Interviewer: The target is a PemK/MazF family toxin from a Xanthobacter type II toxin-antitoxin system: MSTNPLMPGRIVHYVLPETNPRAGEIRPAIIVRVNTGLDHPGLGGLCNLKVVTDGPNDDFLPDLWVGSVPFSEQPEPGCWSWPRPVGLERPRS

The starting design is a 92-residue minibinder: MNVLEVYKILRRLLDKYAYEFRMLNADESREDIKEDFKEYILEDGEEVIEWLKNYENAEDFIEDFADSAVDYFLGRKSIDDVLLRIFDRYIQ

Co-folded model of the target and the binder:
């Protein structure tokens, strides 16, 4: 199993930032650029993203471009993360 | 305070002022815009300024950040250029 290489074209998760009315919600996003000019260890990996929007929940915007988004291992507002599966467990009755 | 929190605060300052800048009259000089933004840094960026006093020259940071940010507000630099330069110079 190979690791997830950081490269343009990767599908990632973007967590809407605190300034967004839906802060904390996750949107799929495509890495359009890896910002290699500054590889700051505290920021993980700065990427420019094209975020796939959710229709009326994102003001009918066709997409969002967000520059210099830092990496977070866990989903965190204003950061990108590698995608994780949604755990769907049936409620116990 | 960590580096990610610093990044988020600086980004928020830039985003907030850029939004309000759209409401300004076009008569303001570059220096007036820079001095106005310095007030934003001092008011809303206090946590970063205090954090920097432990590591760096905070006065130089305020001047350099505001000077670079003005070019972003005027459409001459991207937000990425401002933030990456500041981090390279002041945040390690």
């Amino acid at each position: 199993m190979s690791t997830n290489p950081l490269m343009p074209g990767r599908i990632v998760h973007y967590v809407l930032p605190e300034t967004n009315p839906r802060a904390g919600e996750i949107r799929p996003a495509i890495i359009v650029r890896v910002n290699t000019g500054l590889d700051h260890p505290g920021l993980g990996g700065l990427c420019n993203l094209k975020v796939v929007t959710d229709g009326p929940n994102d003001d009918f915007l066709p997409d969002l471009w967000v520059g210099s988004v830092p990496f977070s291992e866990q989903p965190e507002p204003g950061c990108w993360s590698w995608p994780r599966p949604v755990g769907l467990e049936r409620p116990r009755s | 305070m960590n580096v990610l929190e610093v990044y988020k605060i600086l980004r928020r300052l830039l985003d907030k002022y850029a939004y309000e800048f759209r409401m300004l009259n076009a008569d303001e000089s570059r220096e007036d815009i820079k001095e106005d933004f310095k007030e934003y840094i001092l008011e809303d960026g206090e946590e970063v300024i205090e954090w920097l006093k432990n590591y760096e020259n905070a006065e130089d940071f305020i001047e350099d950040f505001a000077d670079s940010a003005v070019d972003y507000f005027l459409g001459r630099k991207s937000i990425d250029d401002v933030l990456l330069r500041i981090f390279d110079r002041y945040i390690q």

Where do they meet?

Designer: On binder helix 1, V3, L4 and Y7 cover a patch of target loop residues, G42, L43 and P70. Binder Y7 and R11 hydrogen-bond to the target backbone at S68 and G67 respectively, and K8 forms a salt bridge with target E76. From helix 4, D80 bonds to target S68 and F87 rests on target H40 and L43. Every structure and effect here is a prediction, with no binding measurements behind it.

Interviewer: The first round changes the binder with D15Y and D80G. What happens?

Designer: D15, on helix 1, has no lasting contact, while D80 hydrogen-bonds to both the backbone and side chain of target S68. The predicted effect is positive, and both mutations enter the parent sequence, the best design so far. Y15 brushes target T19 and V66, G80 only grazes target S68, and K8 and R11 gain packing. Removing aspartate may let helix 1 settle closer, though either mutation could be responsible.

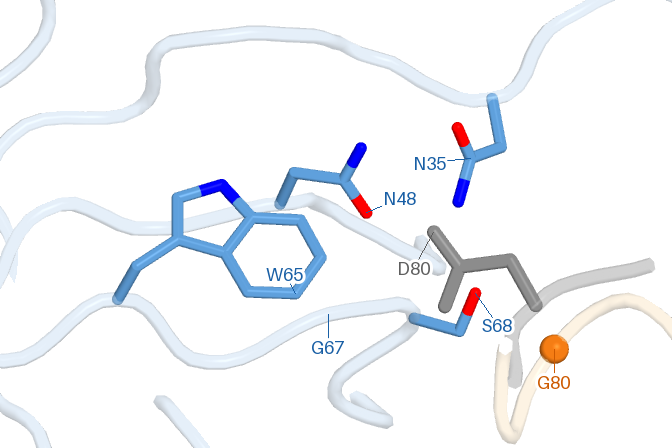
D80G near target N35, N48, W65, G67 and S68, with the old side chain gray, the new residue orange and the target blue. The close-ups each come from a single predicted structure, whose polar contacts are dashed; a bond that most other predictions lack is treated as absent in the text.

Interviewer: What about V3L with K8R?

Designer: Both are on helix 1. V3 lies against target H40 and L43, and K8 against target P70, C79 and its salt-bridge partner E76. By the model, this variant is far less likely to bind, and it has no reliable placement. Each mutation preserves chemistry but adds size, so crowding is possible.

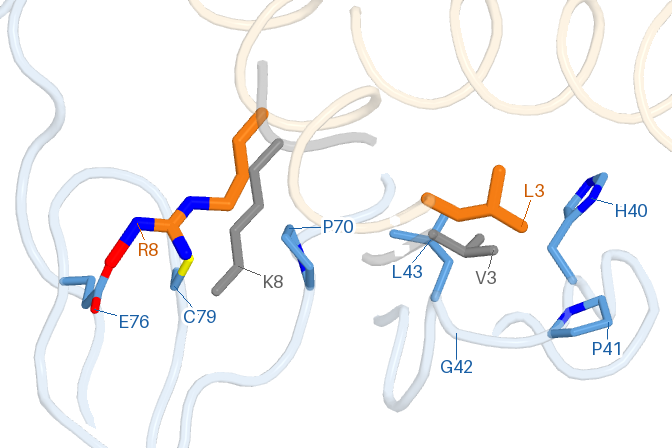
K8R and V3L with target H40, L43, P70, E76 and C79.

Interviewer: And K16L, L84Y and I91N?

Designer: K16 on helix 1 skims target E18 and T19, L84 on helix 4 meets target L46, and the backbone of loop residue I91 bonds to target H40. The predicted effect is strongly negative, with no convincing complex. Tyrosine may be too bulky at 84, but its share cannot be separated.

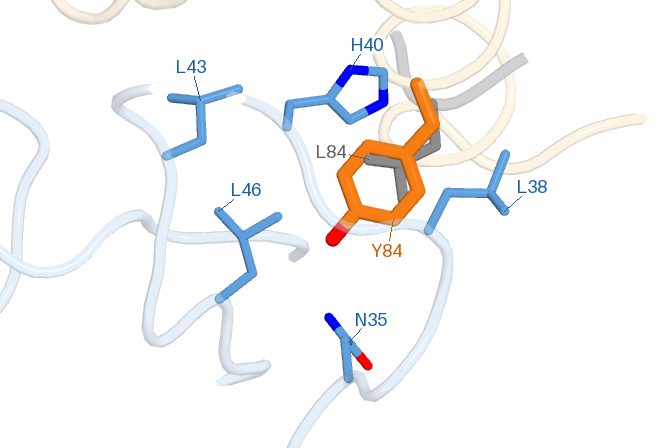
L84Y among target N35, L38, H40, L43 and L46.

Interviewer: Round four brings V6A, Y19R and D88Q.

Designer: Only Y19, on helix 1, has a regular partner, target T19; V6 on the same helix and D88 on helix 4 have none. The model makes this design more likely to bind, so the parent sequence takes all three. R19 and K16 now lie against target E18, Y15 settles on target T19, and Q88 brushes target H40. Arginine plausibly suits the acidic neighbor, although its contribution is not isolated.

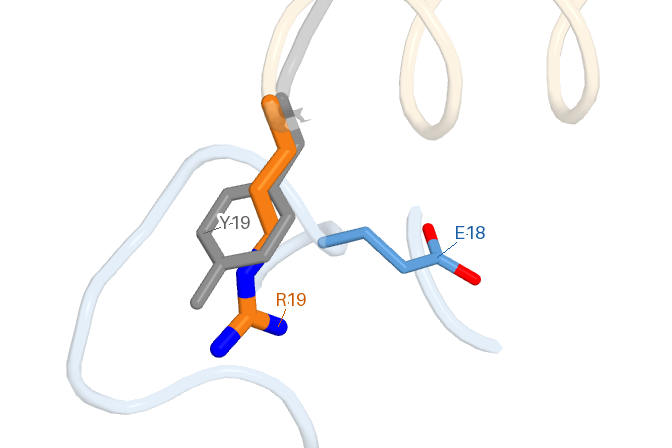
Y19R beside target E18, with the old binder overlaid on the new pose.

Interviewer: How do L24R and I91L fare?

Designer: Both are loop positions, and neither now holds on to the target. The predicted effect is large and negative. R24 finds no partner, while the L91 backbone bonds to target H40 and binder L84 trades target S68 for L46. These contacts do not explain the drop.

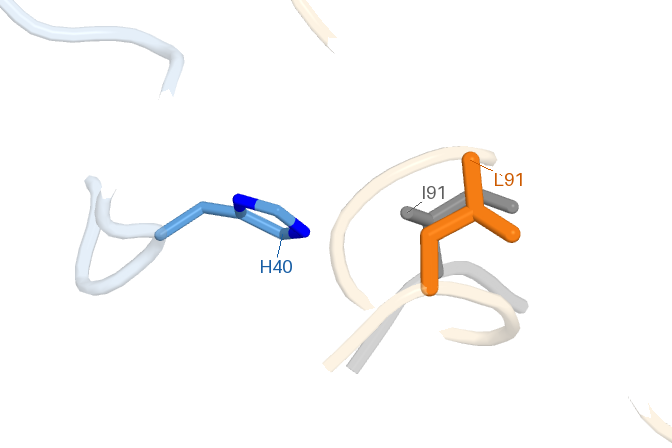
I91L next to target H40.

Interviewer: What follows from Y15F, R19H and Q88N?

Designer: Y15 rests on target P17 and T19, R19 on target E18, and Q88 lightly meets target H40. Binding becomes less likely, by the model. F15 keeps only target P17, H19 moves to target T19, and N88 stays peripheral. Binder K16 also leaves target E18. Losing the hydroxyl or the positive charge may loosen the hold on this loop.

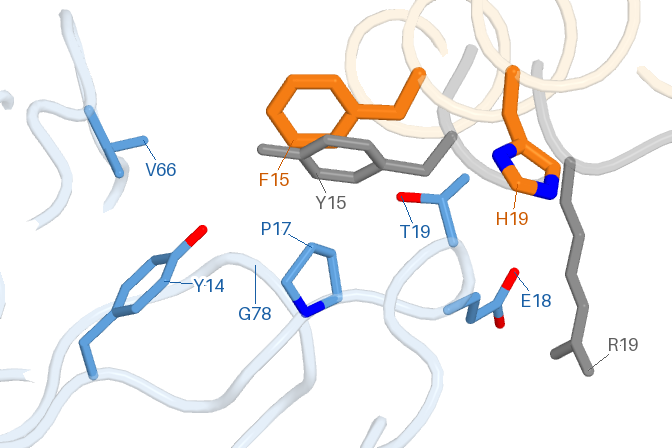
Y15F and R19H with target Y14, P17, E18, T19 and V66.

Interviewer: What does E35R do alone?

Designer: E35 sits on helix 2 with no stable target contact. The predicted effect is sharply negative. R35 has no partner either, but binder K16 loses target E18 and L84 loses target S68, while other packing appears. The charge reversal might disturb the binder itself; the contacts give no direct explanation.

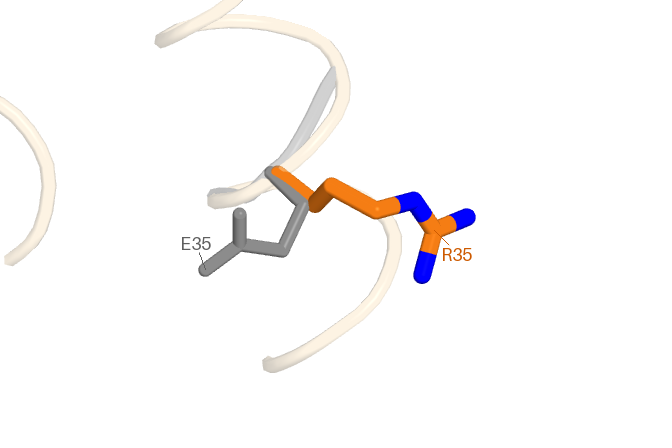
E35R, with the old binder overlaid on the new pose and no target residue nearby.

Interviewer: And Q92N?

Designer: Q92 ends the binder chain and does not engage the target. The predicted effect is essentially neutral, and the parent sequence stays as it is. N92 is equally unattached, so shortening this amide probably matters little.

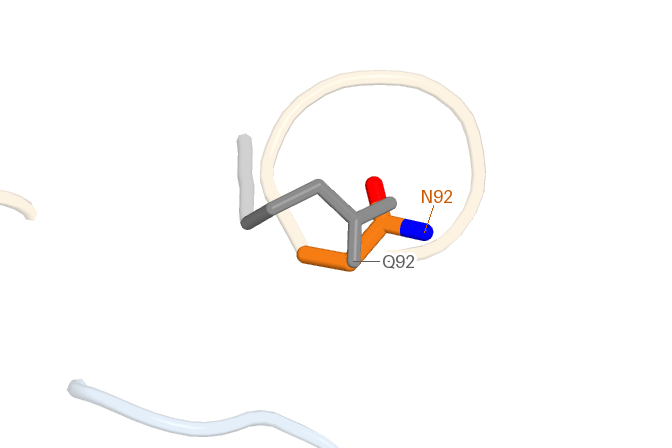
Q92N, with no target residue close enough to draw.

Interviewer: Round nine pairs R11K with R19Y.

Designer: R11 bonds to the backbone of target G67 and S68 and leans on P70, while R19 meets target E18. The model finds the pair much less likely to bind. K11 retains the backbone bonds, but the binder shifts, Y19 has no steady partner, and Y15 leaves target P17 and T19. Either arginine could be helping to orient helix 1.

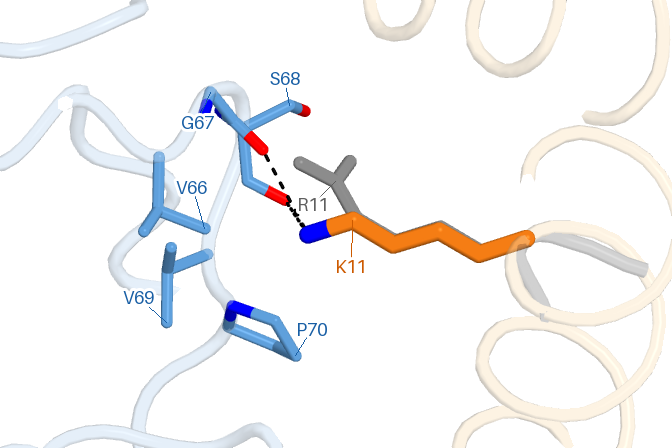
R11K beside target V66 through P70, with the old binder overlaid on the new pose.

Interviewer: What about K8R with Y15H?

Designer: K8 lies on target P70 and pairs with E76; Y15 covers target P17 and T19. A strongly negative effect is predicted, and no dependable pose emerges. Both variants containing K8R fare this way, which casts suspicion on arginine there, but each carries another mutation.

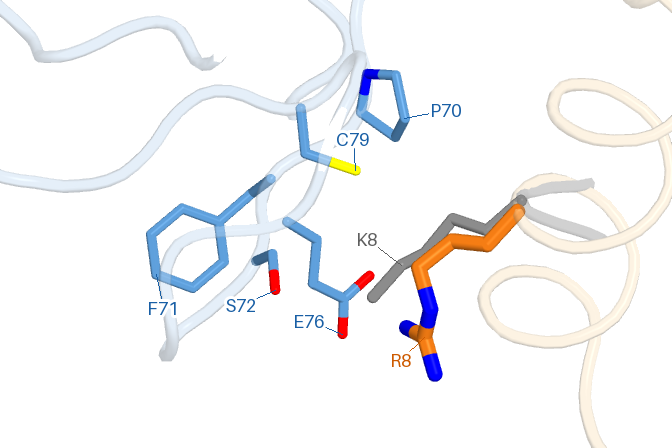
K8R near target P70, E76 and C79, with the variant overlaid on the earlier pose.

Interviewer: Next come A18E and F87E.

Designer: A18 on helix 1 just reaches target T19, and F87 sits against target L43. Binding is far less likely by the model, which cannot place the binder confidently. Glutamate at 87 would put charge against a hydrophobic side chain, and at binder position 18 it might repel the target's own E18.

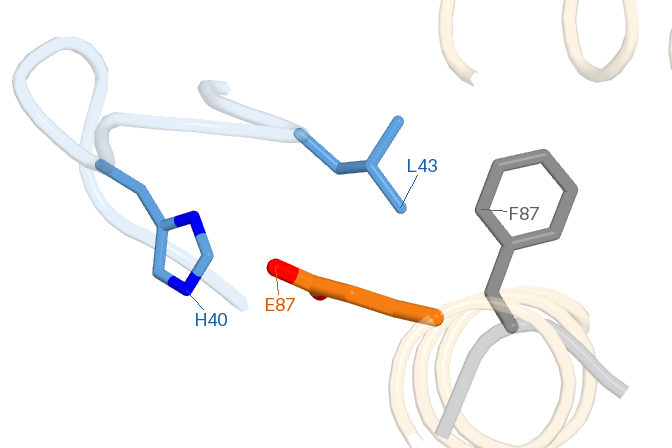
F87E beside target H40 and L43.

Interviewer: What happens with R11V by itself?

Designer: It replaces the arginine that reaches target G67, S68 and P70. The predicted effect is heavily negative. V11 makes no lasting contact, the binder moves, Y15 loses target P17 and K16 loses target E18. Valine is short and its side chain cannot donate hydrogen bonds, so an anchor is probably lost.

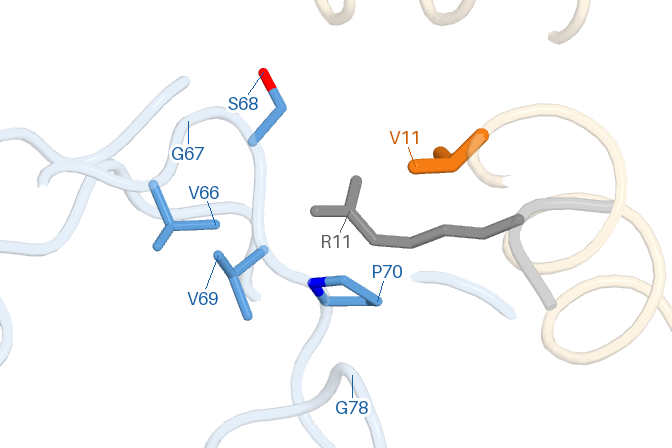
R11V with target V66 through P70 and G78.

Interviewer: And L4Y with I79M?

Designer: Both make only glancing contact, L4 on helix 1 with target G42, L43 and P70, and I79 on helix 4 with target G67. The model rates the variant much less likely to bind and gives no trustworthy arrangement. There may be too little room for a ring at 4, though methionine could also contribute.

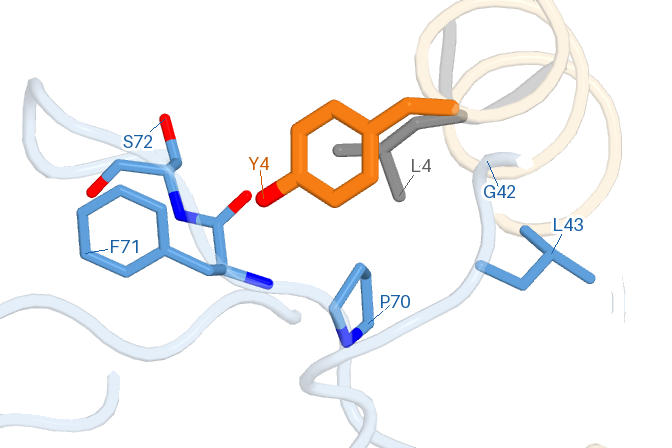
L4Y near target G42, L43 and P70, with the variant overlaid on the earlier pose.

Interviewer: Round fourteen is R11K alone.

Designer: Again the starting point is arginine bonded to target G67 and S68 and resting on P70. The predicted effect is strongly negative. Lysine keeps those bonds, yet the binder shifts, K8 leaves target P70, and Y15 leaves target P17 and T19. Taken with valine, this suggests that charge and hydrogen bonding are not enough: arginine's reach and flat guanidinium group may set the helix's position.

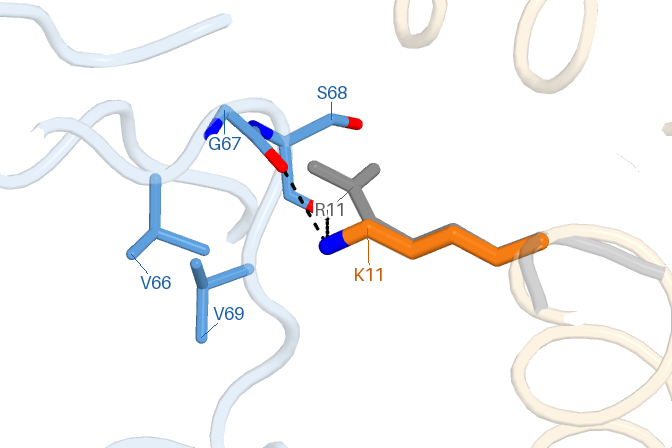
R11K beside target V66 through V69, with the old binder overlaid on the new pose.

Interviewer: How about V3F, Y7F and R19Y?

Designer: V3 touches target G42 and L43. Y7 nestles against target L43, L46 and P70 and bonds to the S68 backbone, and R19 meets target E18. This combination is far less likely to bind, by the model, and its placement is uncertain. Phenylalanine at 7 lacks the bonding hydroxyl and at 3 adds bulk, but no single cause is established.

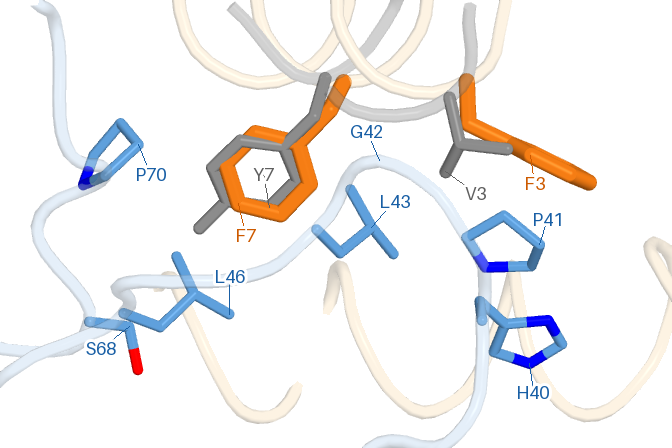
Y7F and V3F with target G42, L43, L46, S68 and P70.

Interviewer: What do K16T, L84V and I91L do?

Designer: K16 contacts target E18, L84 contacts target S68, and I91 has no regular partner. The prediction is a large negative effect. In a shifted pose, T16 is disengaged, V84 meets target L38, and the L91 backbone bonds to target H40. Shorter, beta-branched residues may suit these helical positions poorly, although I91L also appears in an earlier unfavorable variant.

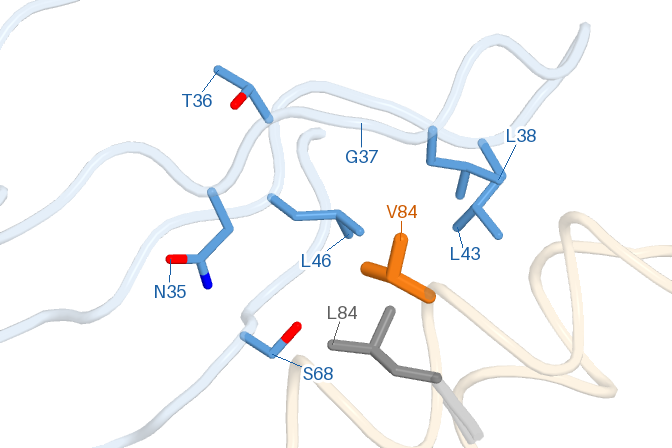
L84V among target L38, L43, L46 and S68.

Interviewer: And S78E?

Designer: S78 lies in a binder loop just before helix 4, without a steady target contact. The predicted effect is positive, and the mutation joins the parent sequence. E78 packs against target W65 and hydrogen-bonds to the G67 backbone. The longer side chain probably bridges a gap that serine cannot, extending the interface beside binder R11.

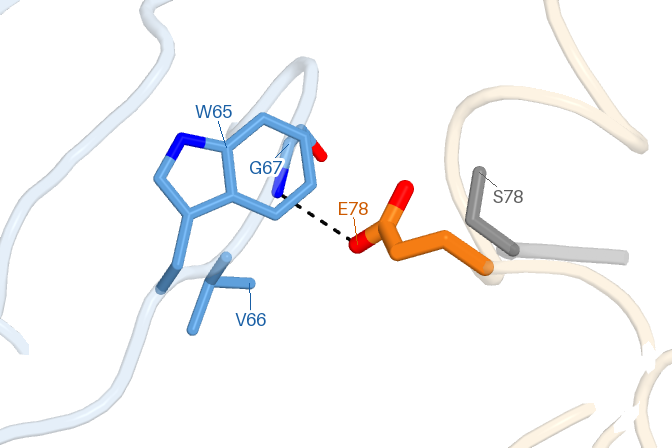
S78E with target W65, V66 and G67.

Interviewer: What of G80L, L84S and F87M?

Designer: All are on helix 4. G80 grazes target G67 and S68, L84 lies on target H40 and S68, and F87 on target L43. By the model, binding becomes much less likely. L80 reaches target N35, G37, L38 and L46, S84 meets target L38, and M87 meets target H40. But the binder is displaced, and K8 loses its salt bridge to target E76. Bulk at 80 may lever helix 1 out of position, though the mutations are not separated.

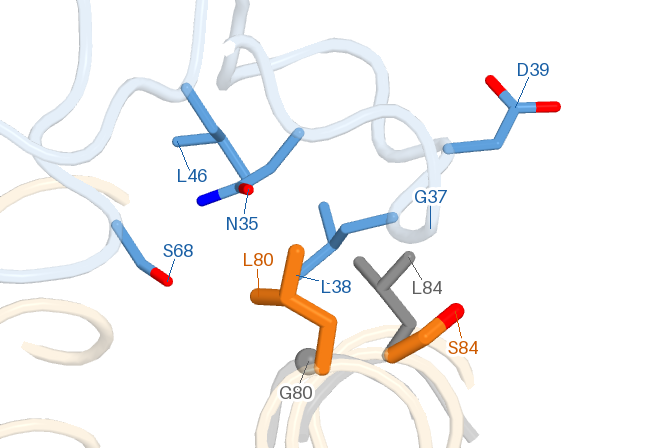
G80L and L84S near target N35, L38, L46 and S68, with the old binder overlaid on the new pose.

Interviewer: What does D27K do?

Designer: D27 is a binder loop residue away from the target. Its predicted effect is strongly negative. K27 also makes no contact, yet the pose changes, and R11 loses target P70 and its bond to the S68 backbone. An indirect effect of charge is possible, but nothing local accounts for it.

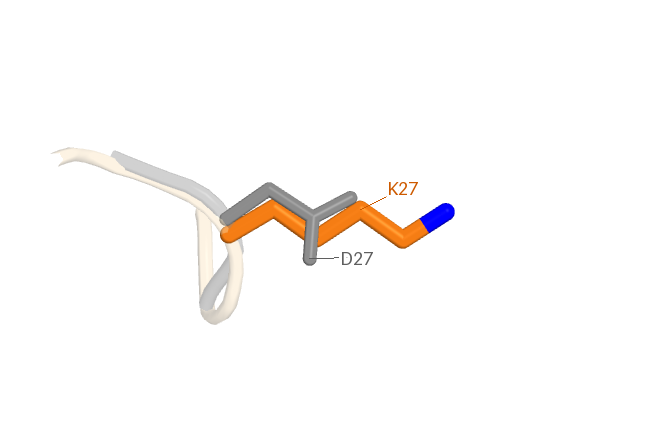
D27K, with the old binder overlaid on the new pose and no target residue nearby.

Interviewer: Which design comes out best overall?

Designer: The one carrying V6A, D15Y, Y19R, S78E, D80G and D88Q: MNVLEAYKILRRLLYKYAREFRMLNADESREDIKEDFKEYILEDGEEVIEWLKNYENAEDFIEDFADSAVDYFLGRKEIGDVLLRIFQRYIQ

By the model, it is far more likely to bind than the starting design, and its interface is predicted with confidence.

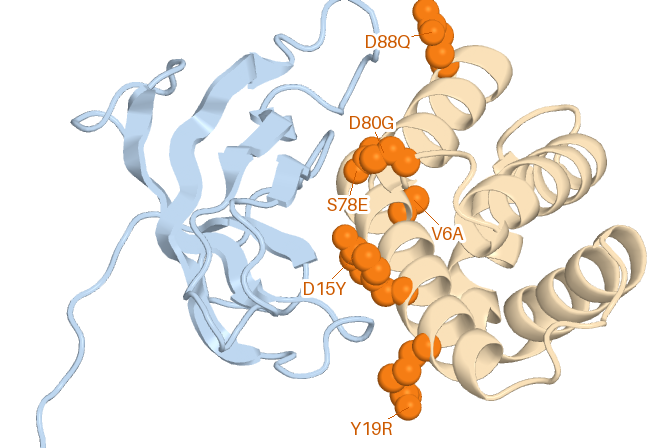
The whole final complex, target pale blue and binder pale orange, with side chains that differ from the start as orange spheres.

Interviewer: So what does this target want from a binder?

Designer: The predictions favor a helix that hydrogen-bonds to the target backbone at G67 and S68 while covering L43, L46 and P70. On the binder, that means tyrosine at 7 and, most clearly, arginine at 11, where neither lysine nor valine substitutes. Glutamate at 78, reaching target W65 and G67, is the only gain traced to a single mutation.

The other preferences rest on combined mutations. They point to binder V3, L4, L84 and F87 around the hydrophobic patch, K8 opposite target E76, and glycine at 80. At the target's P17 to T19 loop, they favor binder Y15 with the long, basic K16 and R19, while R22 bonds to the target T19 backbone.

The predictions argue against extra bulk at binder positions 3, 4, 8 and 80, charge at 87, and making D27 or E35 basic, even though neither touches the target. New contacts appear worthwhile only when helix 1 keeps its place.